# Interface mutations in a minibinder against a DUF1059 protein

The target is a DUF1059 domain-containing protein from a Deltaproteobacteria bacterium, or possibly one domain of it: MMVKFLVSCRACQRPVMLTARISDPELAELREHLRTAHPAMRLPPSPGVEETLQYFRVEPESGLHEAA

The starting design is a minibinder of 94 residues: SRELLRAVEEAKDRGEPRVREIARELGLELEVSIRIVYNPEFGVATAFLPLRVYDPRERETRYYLLWIHAEKPSPGAPPEVFMPLVPLSKPENQ

Predicted complex (target, then binder):
């Protein structure tokens, strides 16, 4: 059973995804959130992983979901 | 701020040797890089430690991020530090 992480946006405090890893699809979703919900943050056109993730908070799922 | 940056650096100084020790104990070859970022807009200091882990027995490479962030839960409180280890796909340019 894989450990999952809740990824929340620091700008709006909303959860964005629950995921077991952060790969290209997850990064694209996080970048899309920043571009559509927070255009004033001036995200570069091709941000790196760390440039993207600095705007998010990651925590274990234990506070929101119990294992099924 | 200097307090948040100090907290994240102290956590890095605990976390990096720990992941190196675990890799050594498991017979894994580990490469670590370090990038520290402070975001004044959100009052958070972050140390990103991308990990490239080679298992010579399985001939597999796996990628992780030791994601250390320090922030204050309220003004005047000491910094809180979180240090999740998150699996990644291949990092950019590798």
């Amino acid at each position: 059973m894989m450990v999952k992480f809740l990824v929340s946006c620091r700008a709006c405090q909303r959860p964005v995804m629950l995921t077991a890893r952060i790969s290209d699809p997850e990064l694209a979703e996080l970048r899309e959130h920043l571009r559509t919900a927070h255009p004033a943050m001036r995200l570069p056109p091709s941000p790196g992983v760390e440039e993207t993730l600095q705007y998010f908070r990651v925590e274990p799922e234990s506070g929101l979901h119990e294992a099924a | 701020s200097r307090e948040l940056l100090r907290a994240v650096e102290e956590a890095k100084d605990r976390g990096e040797p720990r992941v190196r020790e675990i890799a050594r104990e498991l017979g894994l070859e580990l490469e670590v890089s370090i990038r520290i970022v402070y975001n004044p807009e959100f009052g958070v200091a972050t140390a990103f430690l991308p990990l490239r882990v080679y298992d010579p027995r399985e001939r597999e490479t796996r990628y992780y991020l030791l994601w250390i962030h320090a922030e204050k839960p309220s003004p005047g409180a000491p910094p809180e530090v979180f240090m999740p280890l998150v699996p990644l796909s291949k990092p950019e340019n590798q």

The modelled site includes the target's helical residues V49, E50, L53, Q54 and Y55, the following strand from F56 to V58, and loops bearing R10, A11, I22 and S23. The binder meets this mix of charged and nonpolar groups mainly with its strands, and its E71 forms salt bridges with target R10 and R57.

All structures and outcomes described here come from computation, and none has been measured experimentally. Each design is made from, and compared with, the best one so far, called the reference.

## 1. Positions 44 and 48

The first design changes V to W at position 44 and F to W at position 48. In the starting binder, V44 rests against target R10, while F48 lies on target E50, L53 and Q54. The pair ranks far worse, and no reliable pose emerges. The larger indole rings may crowd the interface, although either could be responsible.

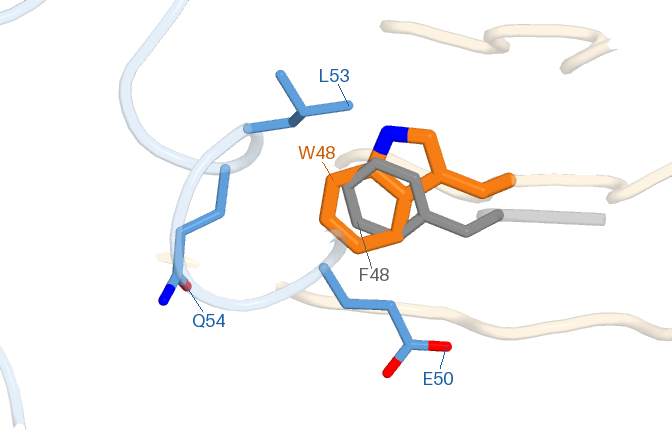
F to W at binder position 48, with the old side chain in gray, the new one in orange, and target E50, L53 and Q54 in blue. Here and below, any dashes link polar atoms that lie close in one sampled model; the discussion ignores those that don't recur across predictions.

## 2. Positions 1 and 89

S to M at position 1 accompanies S to K at position 89. Both are binder loop residues: S1 has no lasting contact with the target, and S89 touches target S23. The calculation strongly disfavors this design and cannot place it with confidence. Its location at the interface makes position 89 the likelier cause.

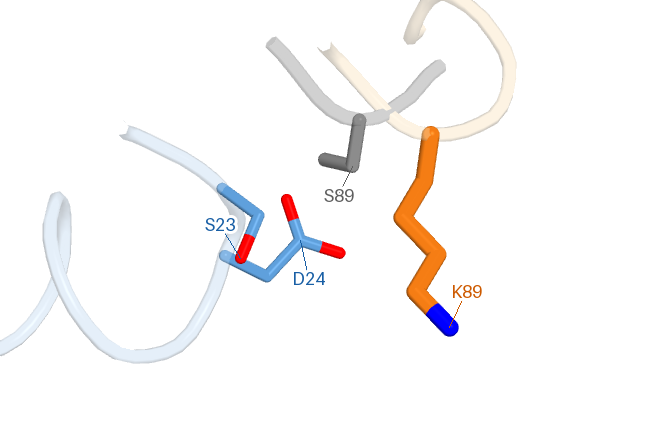
S to K at binder position 89, beside target S23 and D24.

## 3. Position 65

A single mutation, L to Y at position 65, replaces a strand residue that only grazes target L53. The design ranks worse, with an uncertain pose. A position at the margin of the interface may still lack room for a rigid ring ending in a polar hydroxyl.

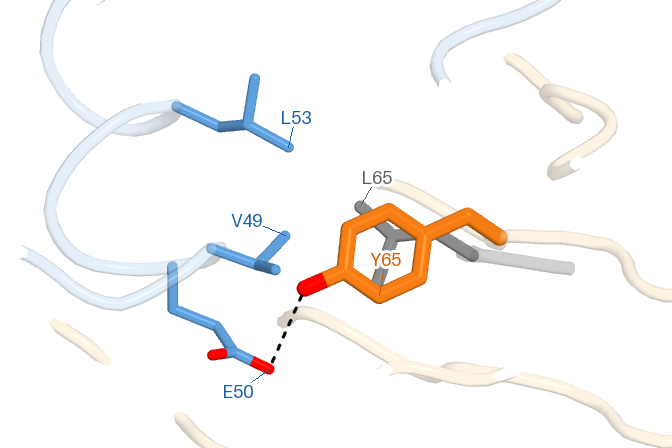
L to Y at binder position 65, near target V49, E50 and L53.

## 4. Positions 42 and 84

Two loop residues change, F to Y at position 42 and P to A at position 84. Binder F42 contacts target R10, A11, M41 and Y55, and binder P84 contacts target F5 and V58. The ranking is essentially unchanged, so the reference stays.

Y42 keeps all its target partners except M41, while A84 keeps only F5. The binder shifts, gaining among other contacts a salt bridge from its R35 to target E50, but losing others, including the backbone hydrogen bond to target I22. These gains and losses may cancel.

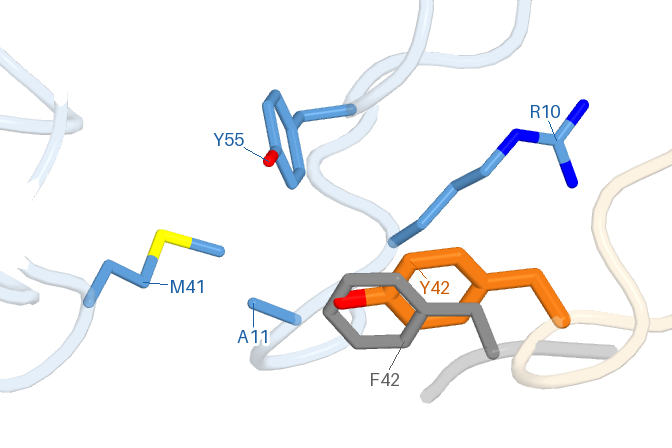
F to Y at binder position 42, with target R10, A11, M41 and Y55.

## 5. Position 65

L to N at position 65 puts a polar amide where leucine lightly touches target L53. This mutation is expected to hurt, and it yields no dependable pose. Since tyrosine is also disfavored, size alone is an unlikely explanation. Leucine's aliphatic character may suit both its own strand and the nonpolar target surface nearby.

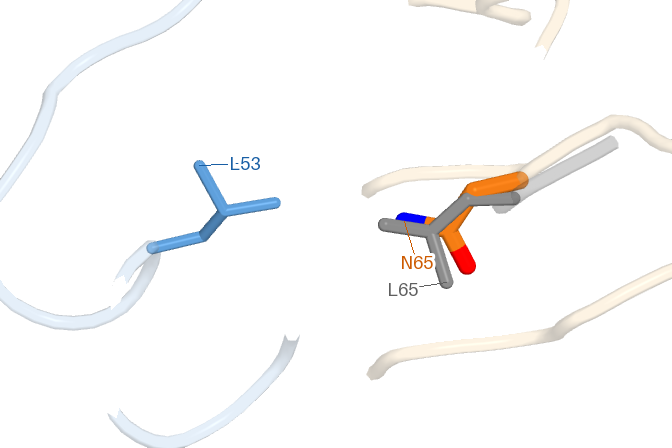
L to N at binder position 65, opposite target L53.

## 6. Positions 48 and 82

Here F to I at position 48 is combined with F to Y at position 82. The first phenylalanine covers target E50, L53 and Q54, and the second lies against target R57. The modelled interaction gets much weaker, leaving the binder's placement unresolved. Isoleucine may cover the helix less well than a flat ring, but the added hydroxyl at position 82 could also contribute.

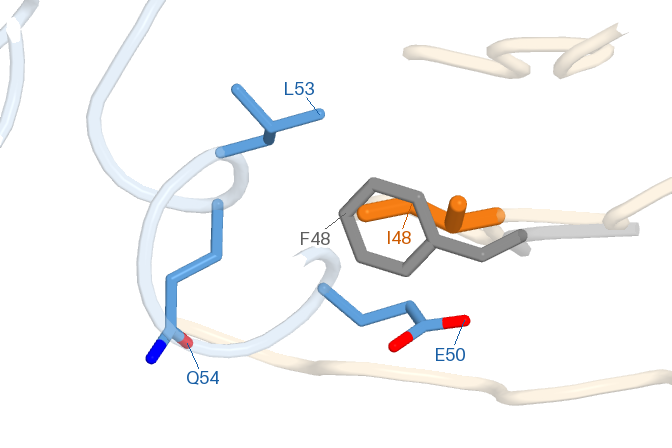
F to I at binder position 48, facing target E50, L53 and Q54.

## 7. Positions 69 and 88

The mutations are H to A at position 69 and L to R at position 88. Binder H69 brushes target R10, R57 and V58, whereas binder L88 sits against target I22. The result ranks worse and has no trustworthy pose. A charge beside a nonpolar target residue is a plausible cost, though it cannot be separated from the loss of histidine.

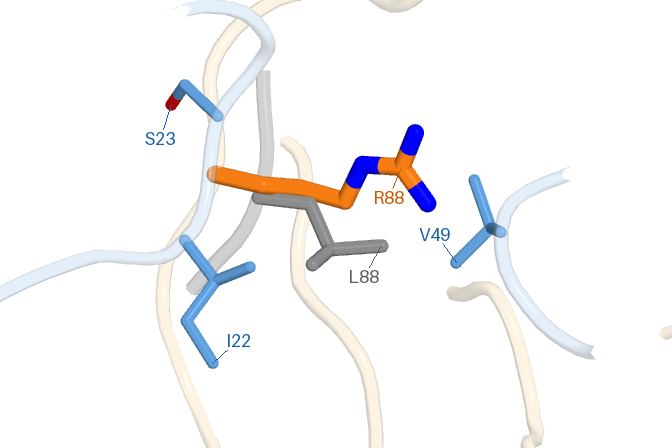
L to R at binder position 88, near target I22, S23 and V49.

## 8. Positions 48 and 92

This design carries F to H at position 48 and E to Q at position 92. F48 is the binder's ring on target E50, L53 and Q54. Binder E92 touches target G48 and V49 and hydrogen bonds to the latter's backbone. The combination is disfavored by the calculation, which settles on no clear pose. The smaller, more polar histidine may be a poor partner for target L53, or the lost charge may matter.

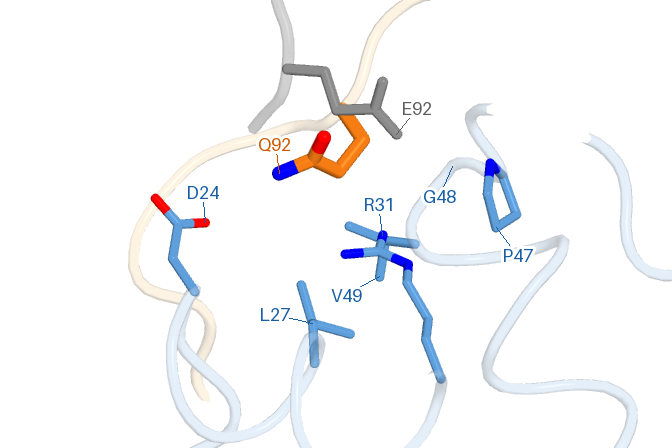
E to Q at binder position 92, with target D24, L27, R31, P47, G48 and V49.

## 9. Position 39

N to E at position 39 lengthens and charges a strand residue that makes only glancing contact with target Q54 and Y55. The design ranks far worse and cannot be positioned reliably. Such light contacts do not explain so large an effect.

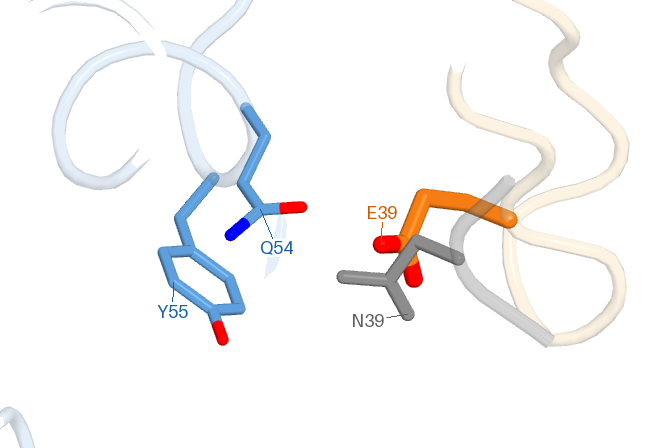
N to E at binder position 39, beside target Q54 and Y55.

## 10. Positions 42 and 82

F to H at position 42 is paired with F to Y at position 82. In the reference, binder F42 meets target R10, A11, M41 and Y55, and binder F82 meets target R57. Together the mutations are expected to hurt greatly, and the pose is uncertain. Both designs containing Y82 rank far worse, which casts suspicion on that tyrosine without isolating its effect.

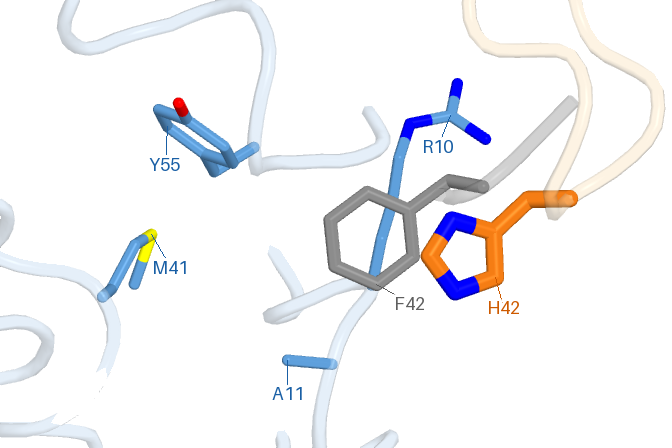
F to H at binder position 42, among target R10, A11, M41 and Y55.

## 11. Position 87

P to S at position 87 alters a strand residue whose backbone hydrogen bonds to that of target I22. The design ranks better and becomes the reference.

S87 preserves the bond and also contacts target S23. The pose shifts: binder R35 forms a salt bridge with target E50, binder H69 reaches target R57, and binder L88 reaches target V49. Binder V86 and S89 lose their packing against target F5 and S23, respectively. Proline restricts the backbone and lacks an amide hydrogen, so its removal may let the strand settle more comfortably against the target.

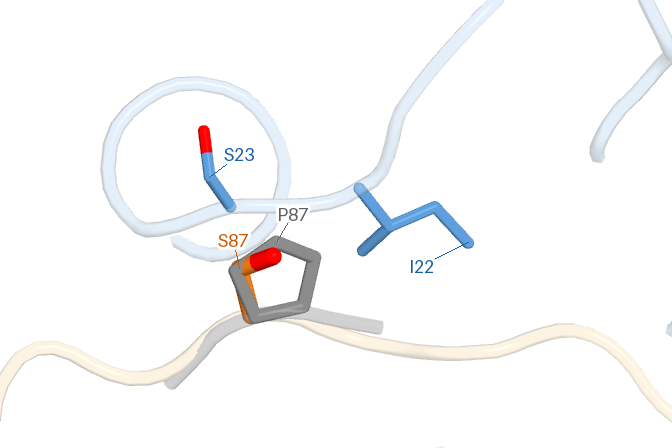
P to S at binder position 87, beside target I22 and S23, with the old binder superimposed on the new pose.

## 12. Positions 39 and 89

With S87 in place, N to H at position 39 joins S to N at position 89. Binder N39 now skims target Q54, and binder S89 hydrogen bonds to target D24. The modelled interaction gets far weaker, with no convincing pose. Asparagine may fail to reproduce the short hydroxyl's bond, although position 39 has already proved sensitive on its own.

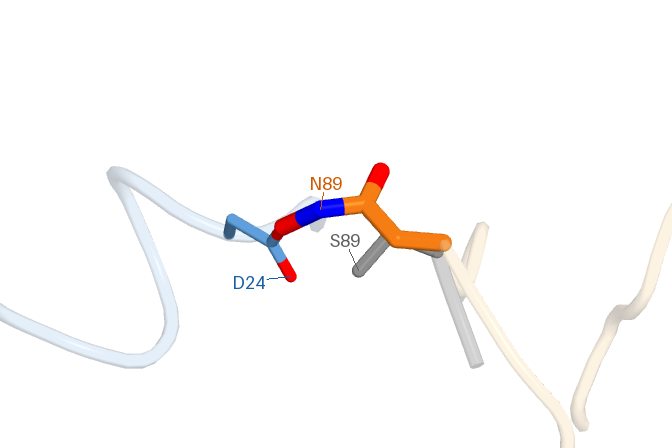
S to N at binder position 89, next to target D24.

## 13. Positions 42 and 89

Two charges enter through F to D at position 42 and S to R at position 89. The reference ring lies on target R10 and Y55, and the serine bonds to target D24. This design is heavily disfavored by the calculation, and its pose remains undetermined. Each new charge has an opposite charge nearby on the target, but that apparently does not compensate for losing the ring, the hydroxyl or both.

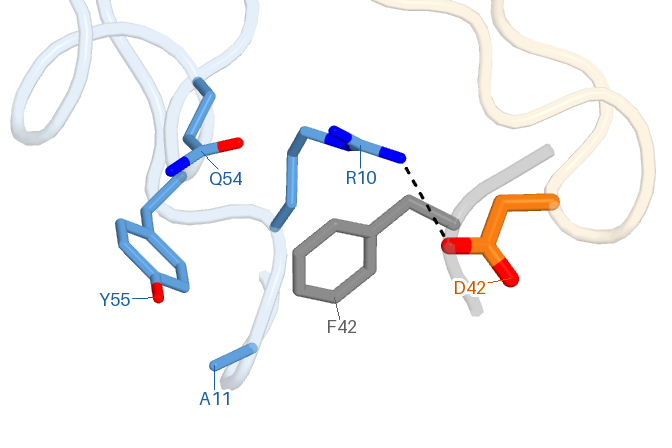
F to D at binder position 42, with target R10, A11, Q54 and Y55.

## 14. Position 50

P to R at position 50 replaces a strand proline that scarcely reaches the target's E50. The mutation is favored by the calculation and is carried forward with S87.

Binder R50 lies against target E50 and forms a salt bridge with it, while binder H69 loses its hydrogen bond to target R10 and its packing on target R57. The long, positive side chain probably helps by reaching the carboxylate, and removing proline may also make the strand more regular.

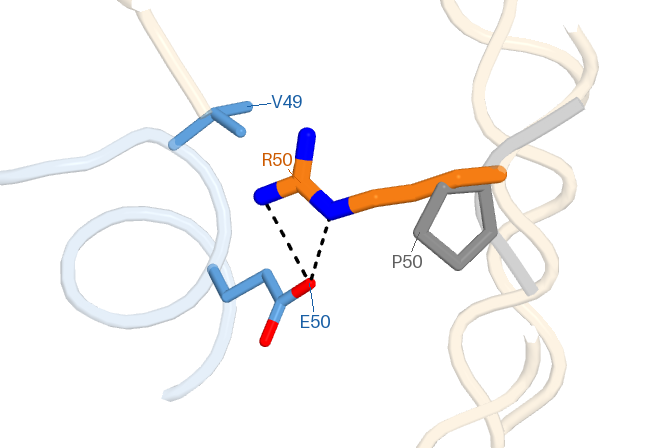
P to R at binder position 50, facing target V49 and E50.

## 15. Position 86

V to A at position 86 shortens a strand side chain that contacts target I22 and L27. The design ranks far worse. A86 retains only target I22, binder W67 loses target F56 and R57, and binder H69 loses target V58. Valine's branched side chain seems to support packing well beyond its own position.

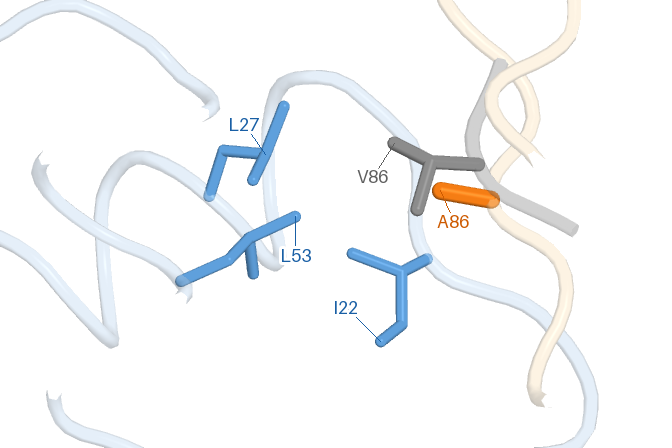
V to A at binder position 86, near target I22, L27 and L53.

## 16. Position 67

W to I at position 67 exchanges an indole for a branched aliphatic group. In the reference, this strand residue spans target I22, L53, F56, R57 and V58. The modelled interaction becomes much weaker.

I67 reaches only target V58. Despite some new contacts elsewhere, binder F48, F82 and L88 lose target Q54, V58 and V49, respectively. Hydrophobicity alone appears insufficient here, probably because isoleucine cannot span the target's helix and strand.

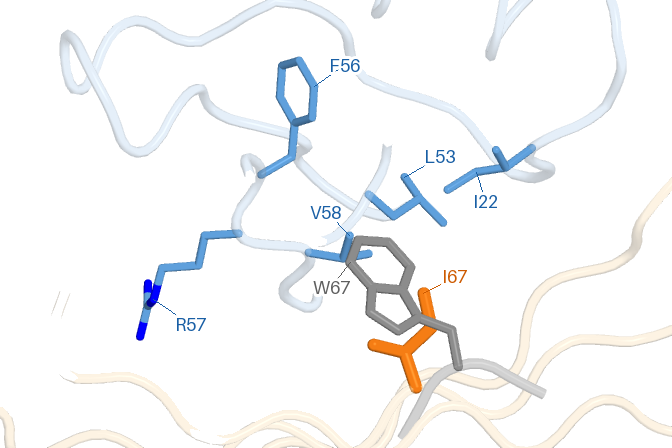
W to I at binder position 67, with target I22, L53, F56, R57 and V58.

## 17. Positions 46 and 87

T to N at position 46 comes with S to F at position 87. Binder T46 has no persistent target contact, while binder S87 touches target S23 and shares a backbone hydrogen bond with target I22. The pair is expected to help, and both mutations enter the reference.

F87 keeps the serine's contacts and adds target R21, whereas N46 just grazes target Q54. Binder R35 gains a salt bridge to target E51, and the backbones of binder S89 and K90 bond to target D24. Binder W67 and H69 give up some packing. The ring may benefit from lying along the arginine side chain, but neither mutation can be credited alone.

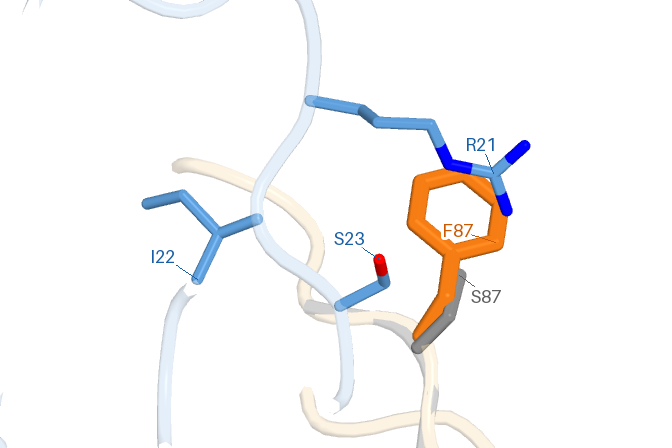
S to F at binder position 87, beside target R21, I22 and S23.

## 18. Positions 35 and 67

R to Y at position 35 is tried with W to F at position 67. Binder R35 forms a salt bridge with target E51, and binder W67 covers target L53, F56 and V58. The design ranks about level with the reference, which is retained.

Y35 rests on target E50, and F67 keeps target L53 and V58. Binder H69 gains contacts with target V58 and binder E80 pairs with target R57, while binder K90 and N93 release target D24. Phenylalanine may preserve enough aromatic surface where isoleucine does not, though the reference differs and a second mutation is present.

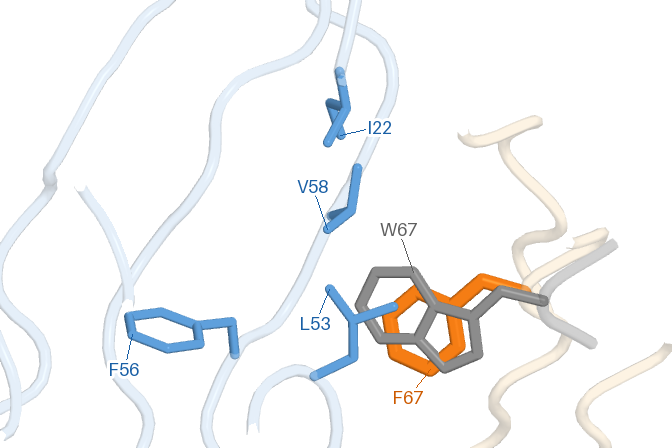
W to F at binder position 67, with target I22, L53, F56 and V58.

## What the predictions favor

The best design overall is design 17, which ranks far better than the start. It carries T to N at position 46, P to R at position 50 and, by way of serine, P to F at position 87: SRELLRAVEEAKDRGEPRVREIARELGLELEVSIRIVYNPEFGVANAFLRLRVYDPRERETRYYLLWIHAEKPSPGAPPEVFMPLVFLSKPENQ

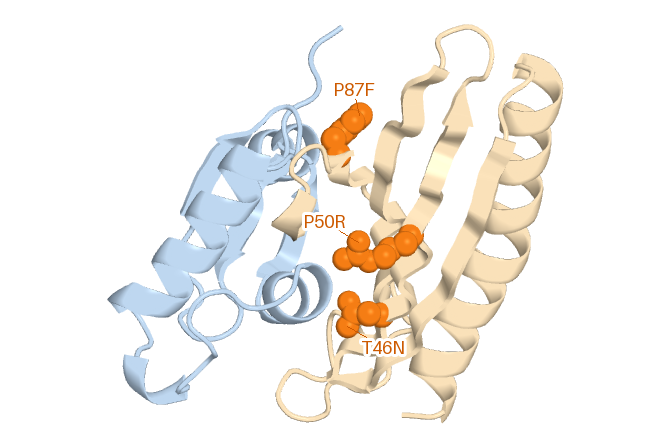
The final complex, with the target in pale blue, the binder in pale orange and the side chains that differ from the start as orange spheres.

The predictions favor an aromatic center, with binder F48 on the target helix and W67 across target L53, F56 and V58. Phenylalanine may also serve at position 67. Around this center, binder V86 and L88 supply aliphatic packing against target I22 and V49, and phenylalanine or perhaps tyrosine at position 42 covers target R10, A11 and Y55. At position 87, the calculation prefers serine to proline, and phenylalanine accompanied by N46 ranks better still, with the backbone bond to target I22 kept throughout.

The favored design also matches the target's charges. Binder R50 and R35 pair with target E50 and E51, binder E71 pairs with target R10 and R57, and the loop bearing binder S89 hydrogen bonds to target D24.

The clearest things to avoid are alanine at binder position 86, isoleucine at 67, glutamate at 39, and tyrosine or asparagine at 65. Replacing binder F48, enlarging V44 or S89, charging L88, and placing histidine or aspartate at 42 or tyrosine at 82 are also predicted to hurt, although that evidence comes only from paired mutations.